# Shaping a minibinder against a DNA ligase D phosphoesterase domain

The starting design was a helical minibinder of 92 residues. It lay across the strands and loops of its target, a DNA ligase D 3'-phosphoesterase domain-containing protein from a Candidatus Aenigmatarchaeota archaeon. None of these binders was made or tested, so every structure and outcome is a prediction.

Target sequence: MPEKKKIFVVHDHRSKQHHFDFRLQWKGSLKSWAIPKKIDPKNLTSRKLAIPTENHPLSYASFQGTIQEGYGKGTVKIWDSGEWEPISLKENKWVFTLKGKRLKGTFVLVRFPAGWLFFKKKS

Starting binder sequence: SEEALAALFEEISALLEDGDASEFVLFVLSNLLSPNPAVRENLYDYLEEMGVDRSEYEEVAESGDPEAFGRLARRIYRYIAEQLAEFDRELQ

The two are predicted to dock like this:
């Protein structure tokens, strides 16, 4: 797999605990965060709480469908996808660009005491 | 049981105010009840950073007592809300 173009995907997971899964291709897998608050494309600069979840195989980026059993039971749809590029990747702060249909521009994932915060930088 | 867990979560959500933190707390607590130990282990680290000892959470979870769960959820909610308010002040 070519490492020069890195993909991202945002899954809309409609279950009892409706959430979005933000996933970045990194080092051969999908590094993932769950975002319980609905992502509003008209208000991306407002920070969202995010919590890291297990990595997924790259093939999961194209997944859409129904999970039939367990706590994740519900529907999964691709809400956005595209390319991402790192700007600065530090242990507790990732700054990067997204080139999606909905998520475009410079975004931040930053560690804070209760998890991570996800938001778009003001231009 | 699944039905008892759903009823517990409905009671807890009625005790929490709307906002970013309430949805996050419910998400964290529901995933700590996951049968998958890898999911639970990932979340225990965050609980301990919020001042909630793993054994304290496990005792509350085993009890099945909605009032004990509600007290824990409100404590986590207040902590997260305070941290968000502090972050917002620094961000300007």
């Amino acid at each position: 797999m070519p490492e020069k173009k890195k993909i991202f995907v945002v899954h809309d997971h409609r279950s009892k605990q409706h959430h979005f899964d933000f996933r970045l291709q990194w080092k051969g897998s999908l590094k993932s965060w769950a975002i319980p608050k609905k992502i509003d494309p008209k208000n991306l600069t407002s920070r969202k709480l995010a919590i890291p979840t297990e990595n997924h195989p790259l093939s999961y980026a194209s997944f859409q469908g129904t999970i039939q059993e367990g706590y994740g039971k519900g529907t999964v749809k691709i809400w956005d996808s595209g390319e991402w590029e790192p700007i600065s990747l530090k242990e507790n702060k990732w700054v990067f660009t997204l080139k999606g249909k909905r998520l475009k521009g410079t975004f931040v994932l930053v560690r804070f005491p209760a998890g991570w915060l996800f938001f778009k930088k003001k231009s | 049981s699944e039905e008892a867990l759903a009823a517990l979560f409905e009671e807890i959500s009625a005790l929490l105010e709307d906002g970013d933190a309430s949805e996050f707390v419910l998400f964290v607590l529901s995933n700590l009840l996951s049968p998958n130990p890898a999911v639970r282990e990932n979340l225990y680290d965050y609980l301990e950073e919020m001042g909630v000892d793993r054994s304290e959470y496990e005792e509350v979870a085993e009890s099945g007592d909605p009032e004990a769960f509600g007290r824990l959820a409100r404590r986590i909610y207040r902590y997260i809300a305070e941290q968000l308010a502090e972050f917002d002040r620094e961000l300007q």

On the binder's second helix, Phe24 and Phe27 covered a patch around the target's Ile51, while Asp20 paired with the target's Lys37. The third helix rested near target Ala114, and the fifth set Leu84 and Phe87 against target Leu117 and its neighbors. Each step altered the best design so far, called the reference.

## Step 1: Q83H and L84V

With Q83H and L84V, the binder ranked worse. Its Gln83 had leaned on the target's Phe112 and Pro113, and its Leu84 had reached target Arg47, Leu49, Phe112 and Leu117. Valine may have been too short for that span, but the variant could not be placed reliably, and neither substitution was isolated.

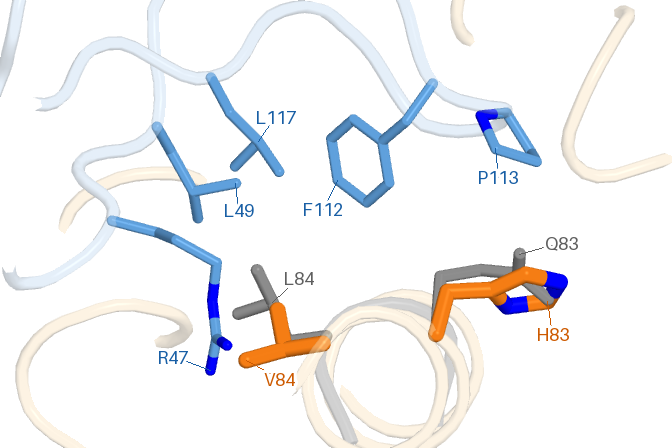
Q83H and L84V near target Arg47, Leu49, Phe112, Pro113 and Leu117, with old side chains gray, new ones orange and target residues blue. The close-ups each come from a single predicted structure, whose polar contacts are dashed; some don't hold up in repeat predictions, and the text doesn't count them.

## Step 2: E2L and S30P

E2L and S30P together were expected to hurt. Binder Glu2 had no lasting contact with the target, whereas Ser30 touched target Gln17. The new binding position was uncertain, though proline, which lacks a backbone amide hydrogen, could have distorted the second helix.

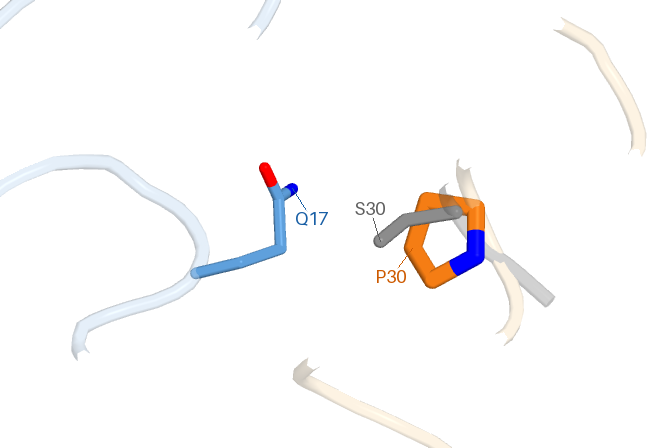
S30P beside target Gln17, with the variant overlaid on the earlier pose.

## Step 3: F24E and L33G

After F24E and L33G, the modelled interaction got weaker. No dependable arrangement emerged. Binder Phe24 had covered the target's Leu49 and Ile51, nonpolar partners poorly suited to a charge. Leu33 had no regular target partner, but glycine there may have loosened the helix.

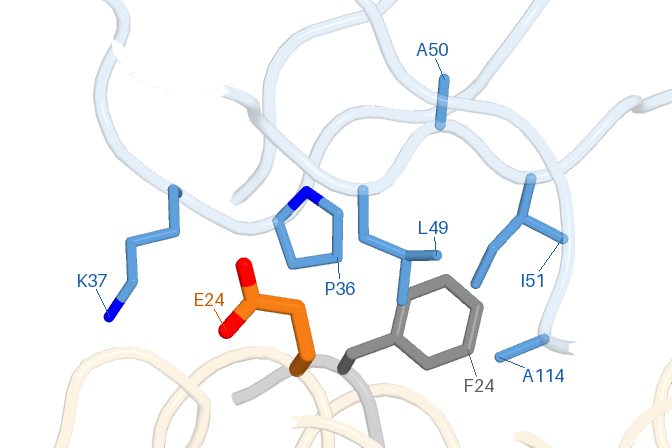
F24E near target Pro36, Leu49, Ile51 and Ala114.

## Step 4: E23Y and Y46M

The pair E23Y and Y46M ranked worse. Binder Glu23 had rested against target Lys37, and Tyr46 against target Pro52, Ala114 and Gly115. Losing either the acid or the broad ring could have mattered, and the modelled complex was too uncertain to tell.

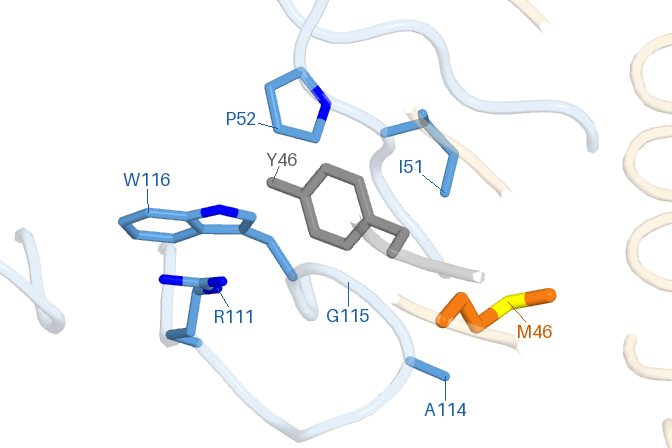
Y46M near target Pro52, Ala114, Gly115 and Trp116.

## Step 5: E23F and L43N

A binder carrying E23F and L43N was predicted to bind more weakly. It again lacked the acid beside target Lys37, and a polar amide replaced the leucine that had grazed target Ile51. Without a trustworthy placement, both explanations stayed tentative.

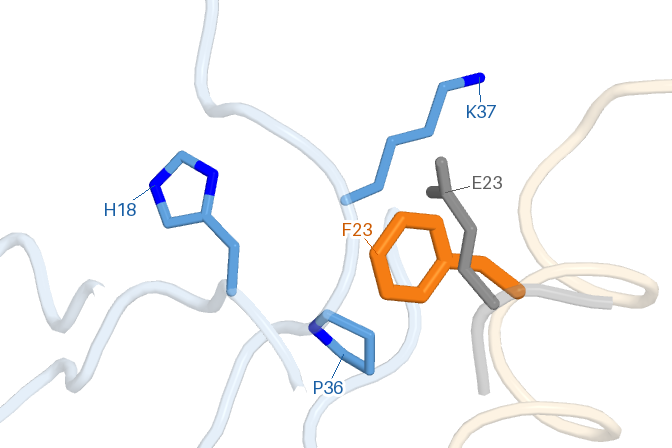
E23F near target His18, Pro36 and Lys37.

## Step 6: I80Y and L84A

Combining I80Y with L84A weakened the modelled interaction. The binder's Ile80 and Leu84 had both touched target Leu49. Tyrosine might have crowded that spot while alanine left a gap, although the variant's position remained unresolved. The starting design was still the reference.

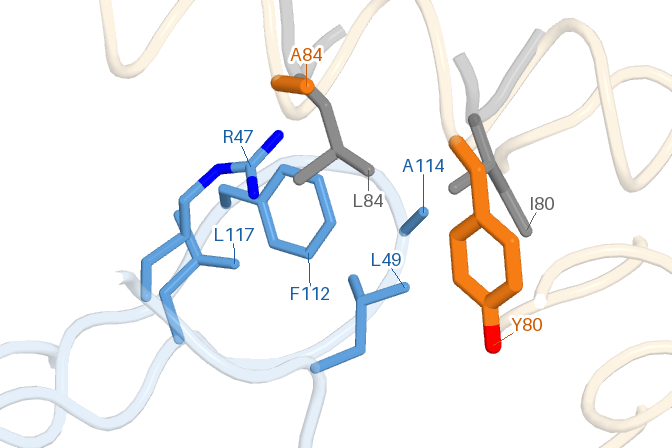
I80Y and L84A near target Arg47, Leu49, Phe112 and Leu117, with the variant overlaid on the earlier pose.

## Step 7: D20E and Y79F

With D20E and Y79F, the binder ranked better and became the reference. Binder Asp20 had formed a salt bridge with target Lys37. Glu20, one carbon longer, instead paired with target Arg47, lay along Lys37, Lys48 and Leu49, and hydrogen-bonded to the backbone of Leu49.

Binder Phe79 kept the tyrosine's contacts with target Pro113 and Ala114. The longer acid therefore seemed the likelier source of the gain, though it was never tried alone.

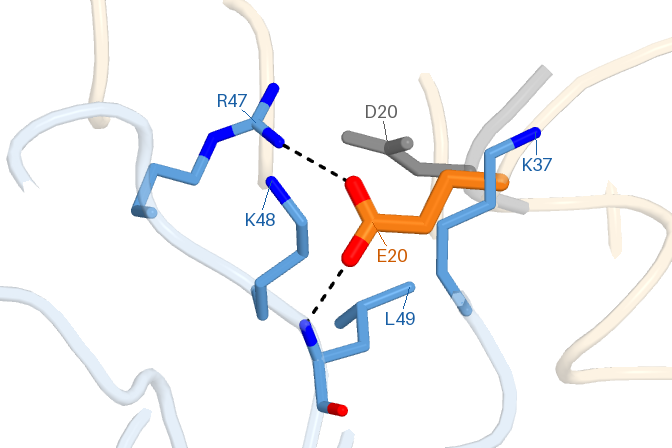
D20E among target Lys37, Arg47, Lys48 and Leu49.

## Step 8: Q83E and L84M

Q83E and L84M were expected to hurt badly. The target's Phe112 and Pro113 offered no countercharge for an acid at binder position 83. Methionine, meanwhile, may have fitted target Arg47, Leu49 and Phe112 less well than branched leucine. No reliable pose was available to check either idea.

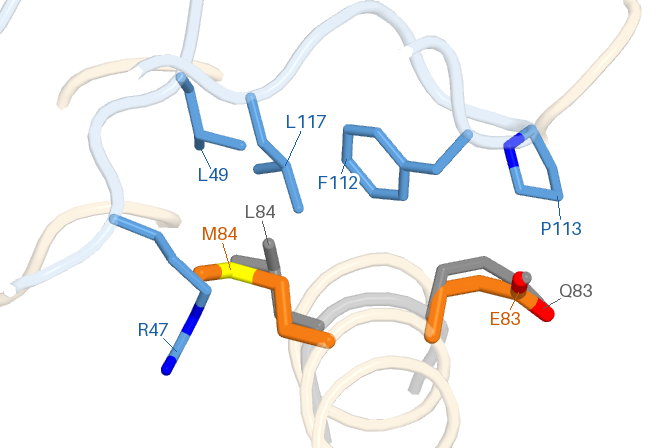
Q83E and L84M near target Arg47, Leu49, Phe112 and Pro113.

## Step 9: E23L and N31I

The variant with E23L and N31I ranked far worse. In the reference, binder Glu23 formed a salt bridge with target Lys37, which leucine could not supply, while Asn31 only brushed target Tyr71. The lost charge was a plausible cause, but the model gave no firm placement.

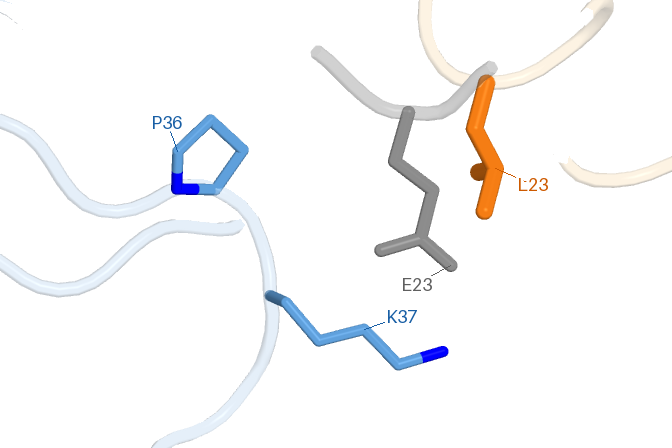
E23L beside target Pro36 and Lys37, with the variant overlaid on the earlier pose.

## Step 10: E23D and I80V

E23D and I80V strengthened the modelled interaction, and both were carried forward. Binder Asp23 kept the salt bridge to target Lys37 with a shorter side chain, and Val80 only lightly touched target Leu49 and Ala114. Elsewhere, binder Phe24 gained target Ala114, while Phe87 lost target Phe119.

These contacts did not clearly explain the gain. Still, unlike the tyrosine, phenylalanine and leucine tried at position 23, aspartate preserved the charge.

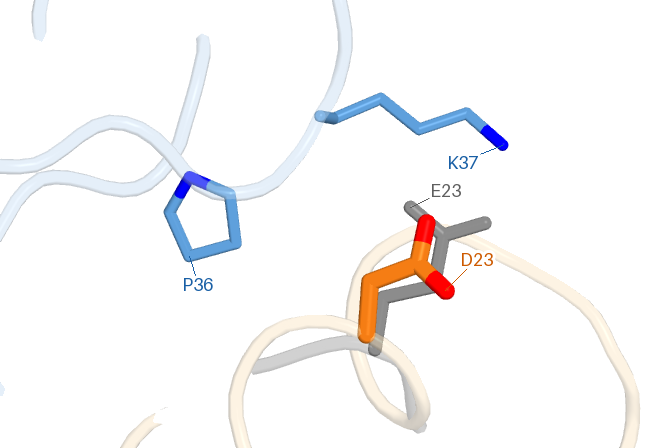
E23D beside target Pro36 and Lys37.

## Step 11: E49L and L84F

With E49L and L84F, the binder was predicted to bind much more weakly. Leucine could not replace binder Glu49's salt bridge to target Arg111, and phenylalanine may have been too bulky between target Arg47, Leu49 and Phe112. The variant's placement was doubtful, leaving the two effects unseparated.

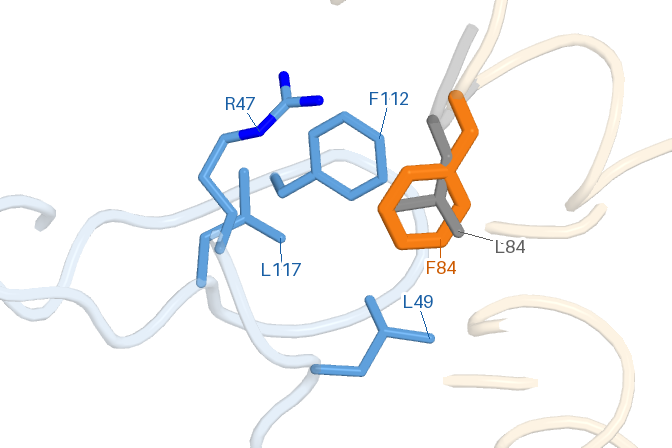
L84F near target Arg47, Leu49, Phe112 and Leu117.

## Step 12: F24Y and S30R

The substitutions F24Y and S30R ranked better, giving a new reference. Binder Tyr24 kept the ring against target Pro36, Leu49 and Ile51, and added a hydrogen bond to the backbone of target Ala114. Binder Arg30 gave up the serine's hydrogen bonds to target Tyr71 and made one to Gln17.

The backbones of binder Asp23 and Phe27 also gained hydrogen bonds to that glutamine. Either substitution, or both, could have secured the helix.

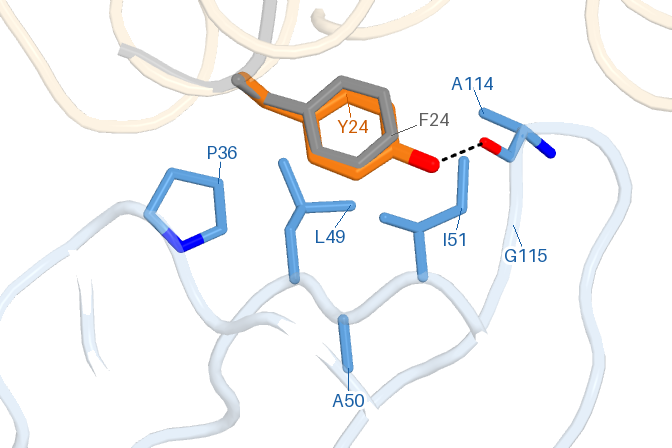
F24Y among target Pro36, Leu49, Ile51 and Ala114.

## Step 13: F27E

F27E alone made the modelled interaction far weaker. Binder Phe27 had nestled among target Gln17, His19, Ala34, Pro36 and Ile51. Glu27 met Pro36, Lys37 and Leu49 instead, and the whole binder shifted. Its Tyr24 found target Phe112, Pro113 and Leu117, but its Glu20 lost target Lys37, Lys48 and the backbone bond to Leu49. The ring had apparently held the helix in register.

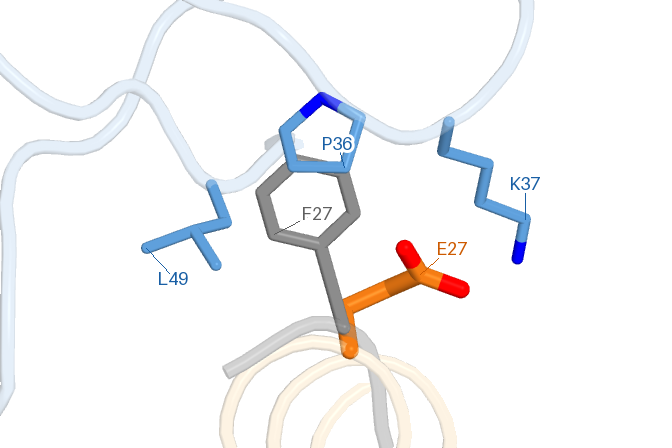
F27E near target Pro36, Lys37 and Leu49, with the old binder overlaid on the new pose.

## Step 14: N31L

With N31L, the binder was predicted to bind more tightly, and it became the reference. By now binder Asn31 had been hydrogen-bonding to target Tyr71. Leucine gave up those bonds but stayed against the tyrosine, and binder Tyr24 gained target Ala50.

Nonpolar contact seemed to suit this spot, perhaps because burying an amide costs it its bonds to water. The isoleucine in step 9 had come with E23L, so it was no clean test of that idea.

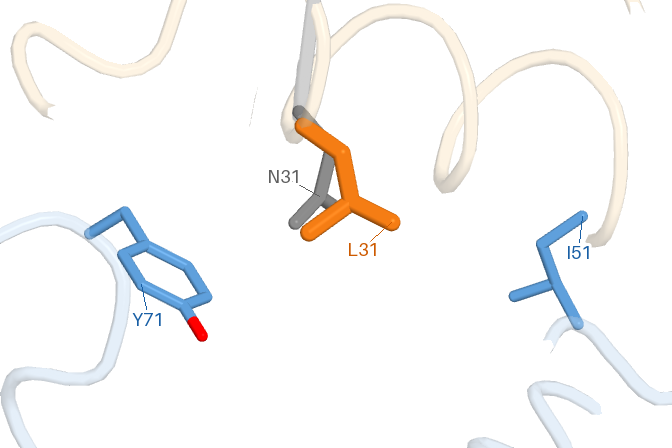
N31L near target Ile51 and Tyr71.

## Step 15: V39A

V39A ranked about the same, and the reference was retained. Binder Val39 had touched target Tyr71, and alanine no longer did so consistently. That contact appeared to contribute little.

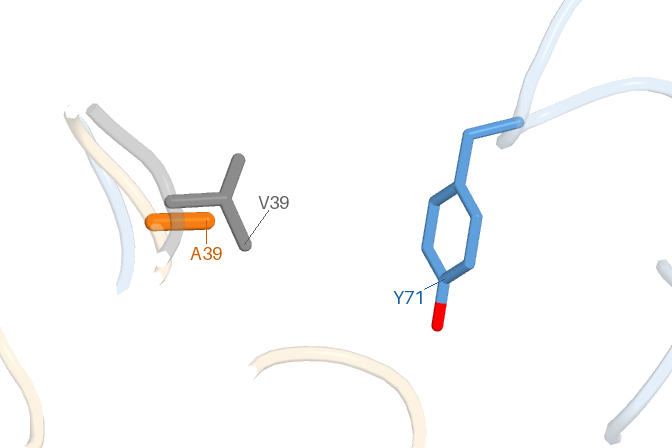
V39A beside target Tyr71.

## Step 16: L31N and L43I

Together, L31N and L43I ranked far worse. Binder Asn31 again hydrogen-bonded to target Tyr71, while Ile43 only skimmed target Ile51, where leucine had rested. Binder Asp23 lost its backbone bond to target Gln17, and Tyr24 lost target Pro36 and Ala50. Undoing step 14 probably explained part of the drop, and isoleucine's different branching may have added to it.

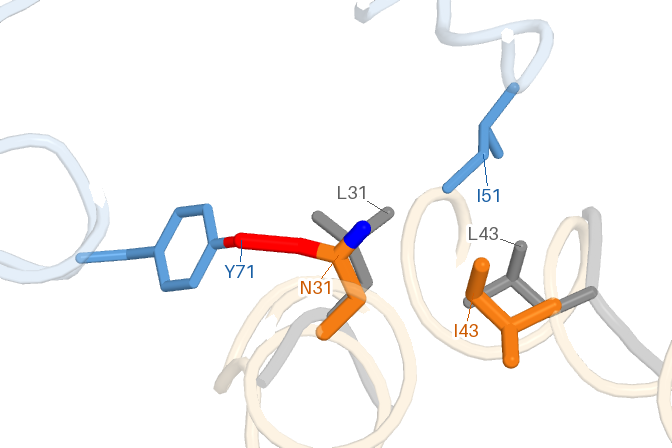
L31N and L43I near target Ile51 and Tyr71.

## The resulting design

The best design overall came from step 14 and carried D20E, E23D, F24Y, S30R, N31L, Y79F and I80V. It ranked far better than the start, with a confidently predicted interface.

Final binder sequence: SEEALAALFEEISALLEDGEASDYVLFVLRLLLSPNPAVRENLYDYLEEMGVDRSEYEEVAESGDPEAFGRLARRIYRFVAEQLAEFDRELQ

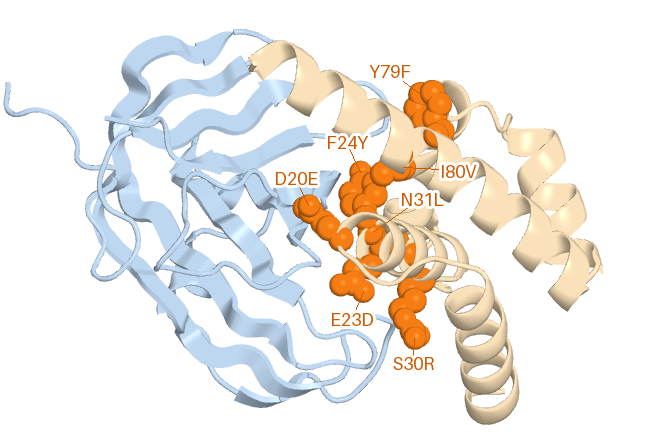
The final complex, with the target pale blue, the binder pale orange and the side chains that differ from the start as orange spheres.

## What this target wants from a binder

The predictions favored aromatic rings at the center of the binder's second helix: Phe27 near target Ala34, Pro36 and Ile51, and Tyr24, which also bonded to the backbone of target Ala114. Around them, they favored Glu20 facing target Arg47, Asp23 facing Lys37, Arg30 bonding to Gln17 and Leu31 against Tyr71.

On the third helix, the favored design kept Leu43 and Tyr46 against target Ile51, and Glu49 paired with target Arg111. On the fifth, Phe79, Val80, Gln83, Leu84 and Phe87 covered the surface around target Leu49, Phe112, Pro113 and Leu117, with Asp88 pairing with target Arg47. Binder position 39 tolerated a smaller side chain.

The clearest thing to avoid was an acid in place of Phe27. The predictions also disfavored an acid at position 24, an uncharged residue at 23, proline at 30 and every replacement tried for Leu43 or Leu84, though those warnings all rested on paired substitutions.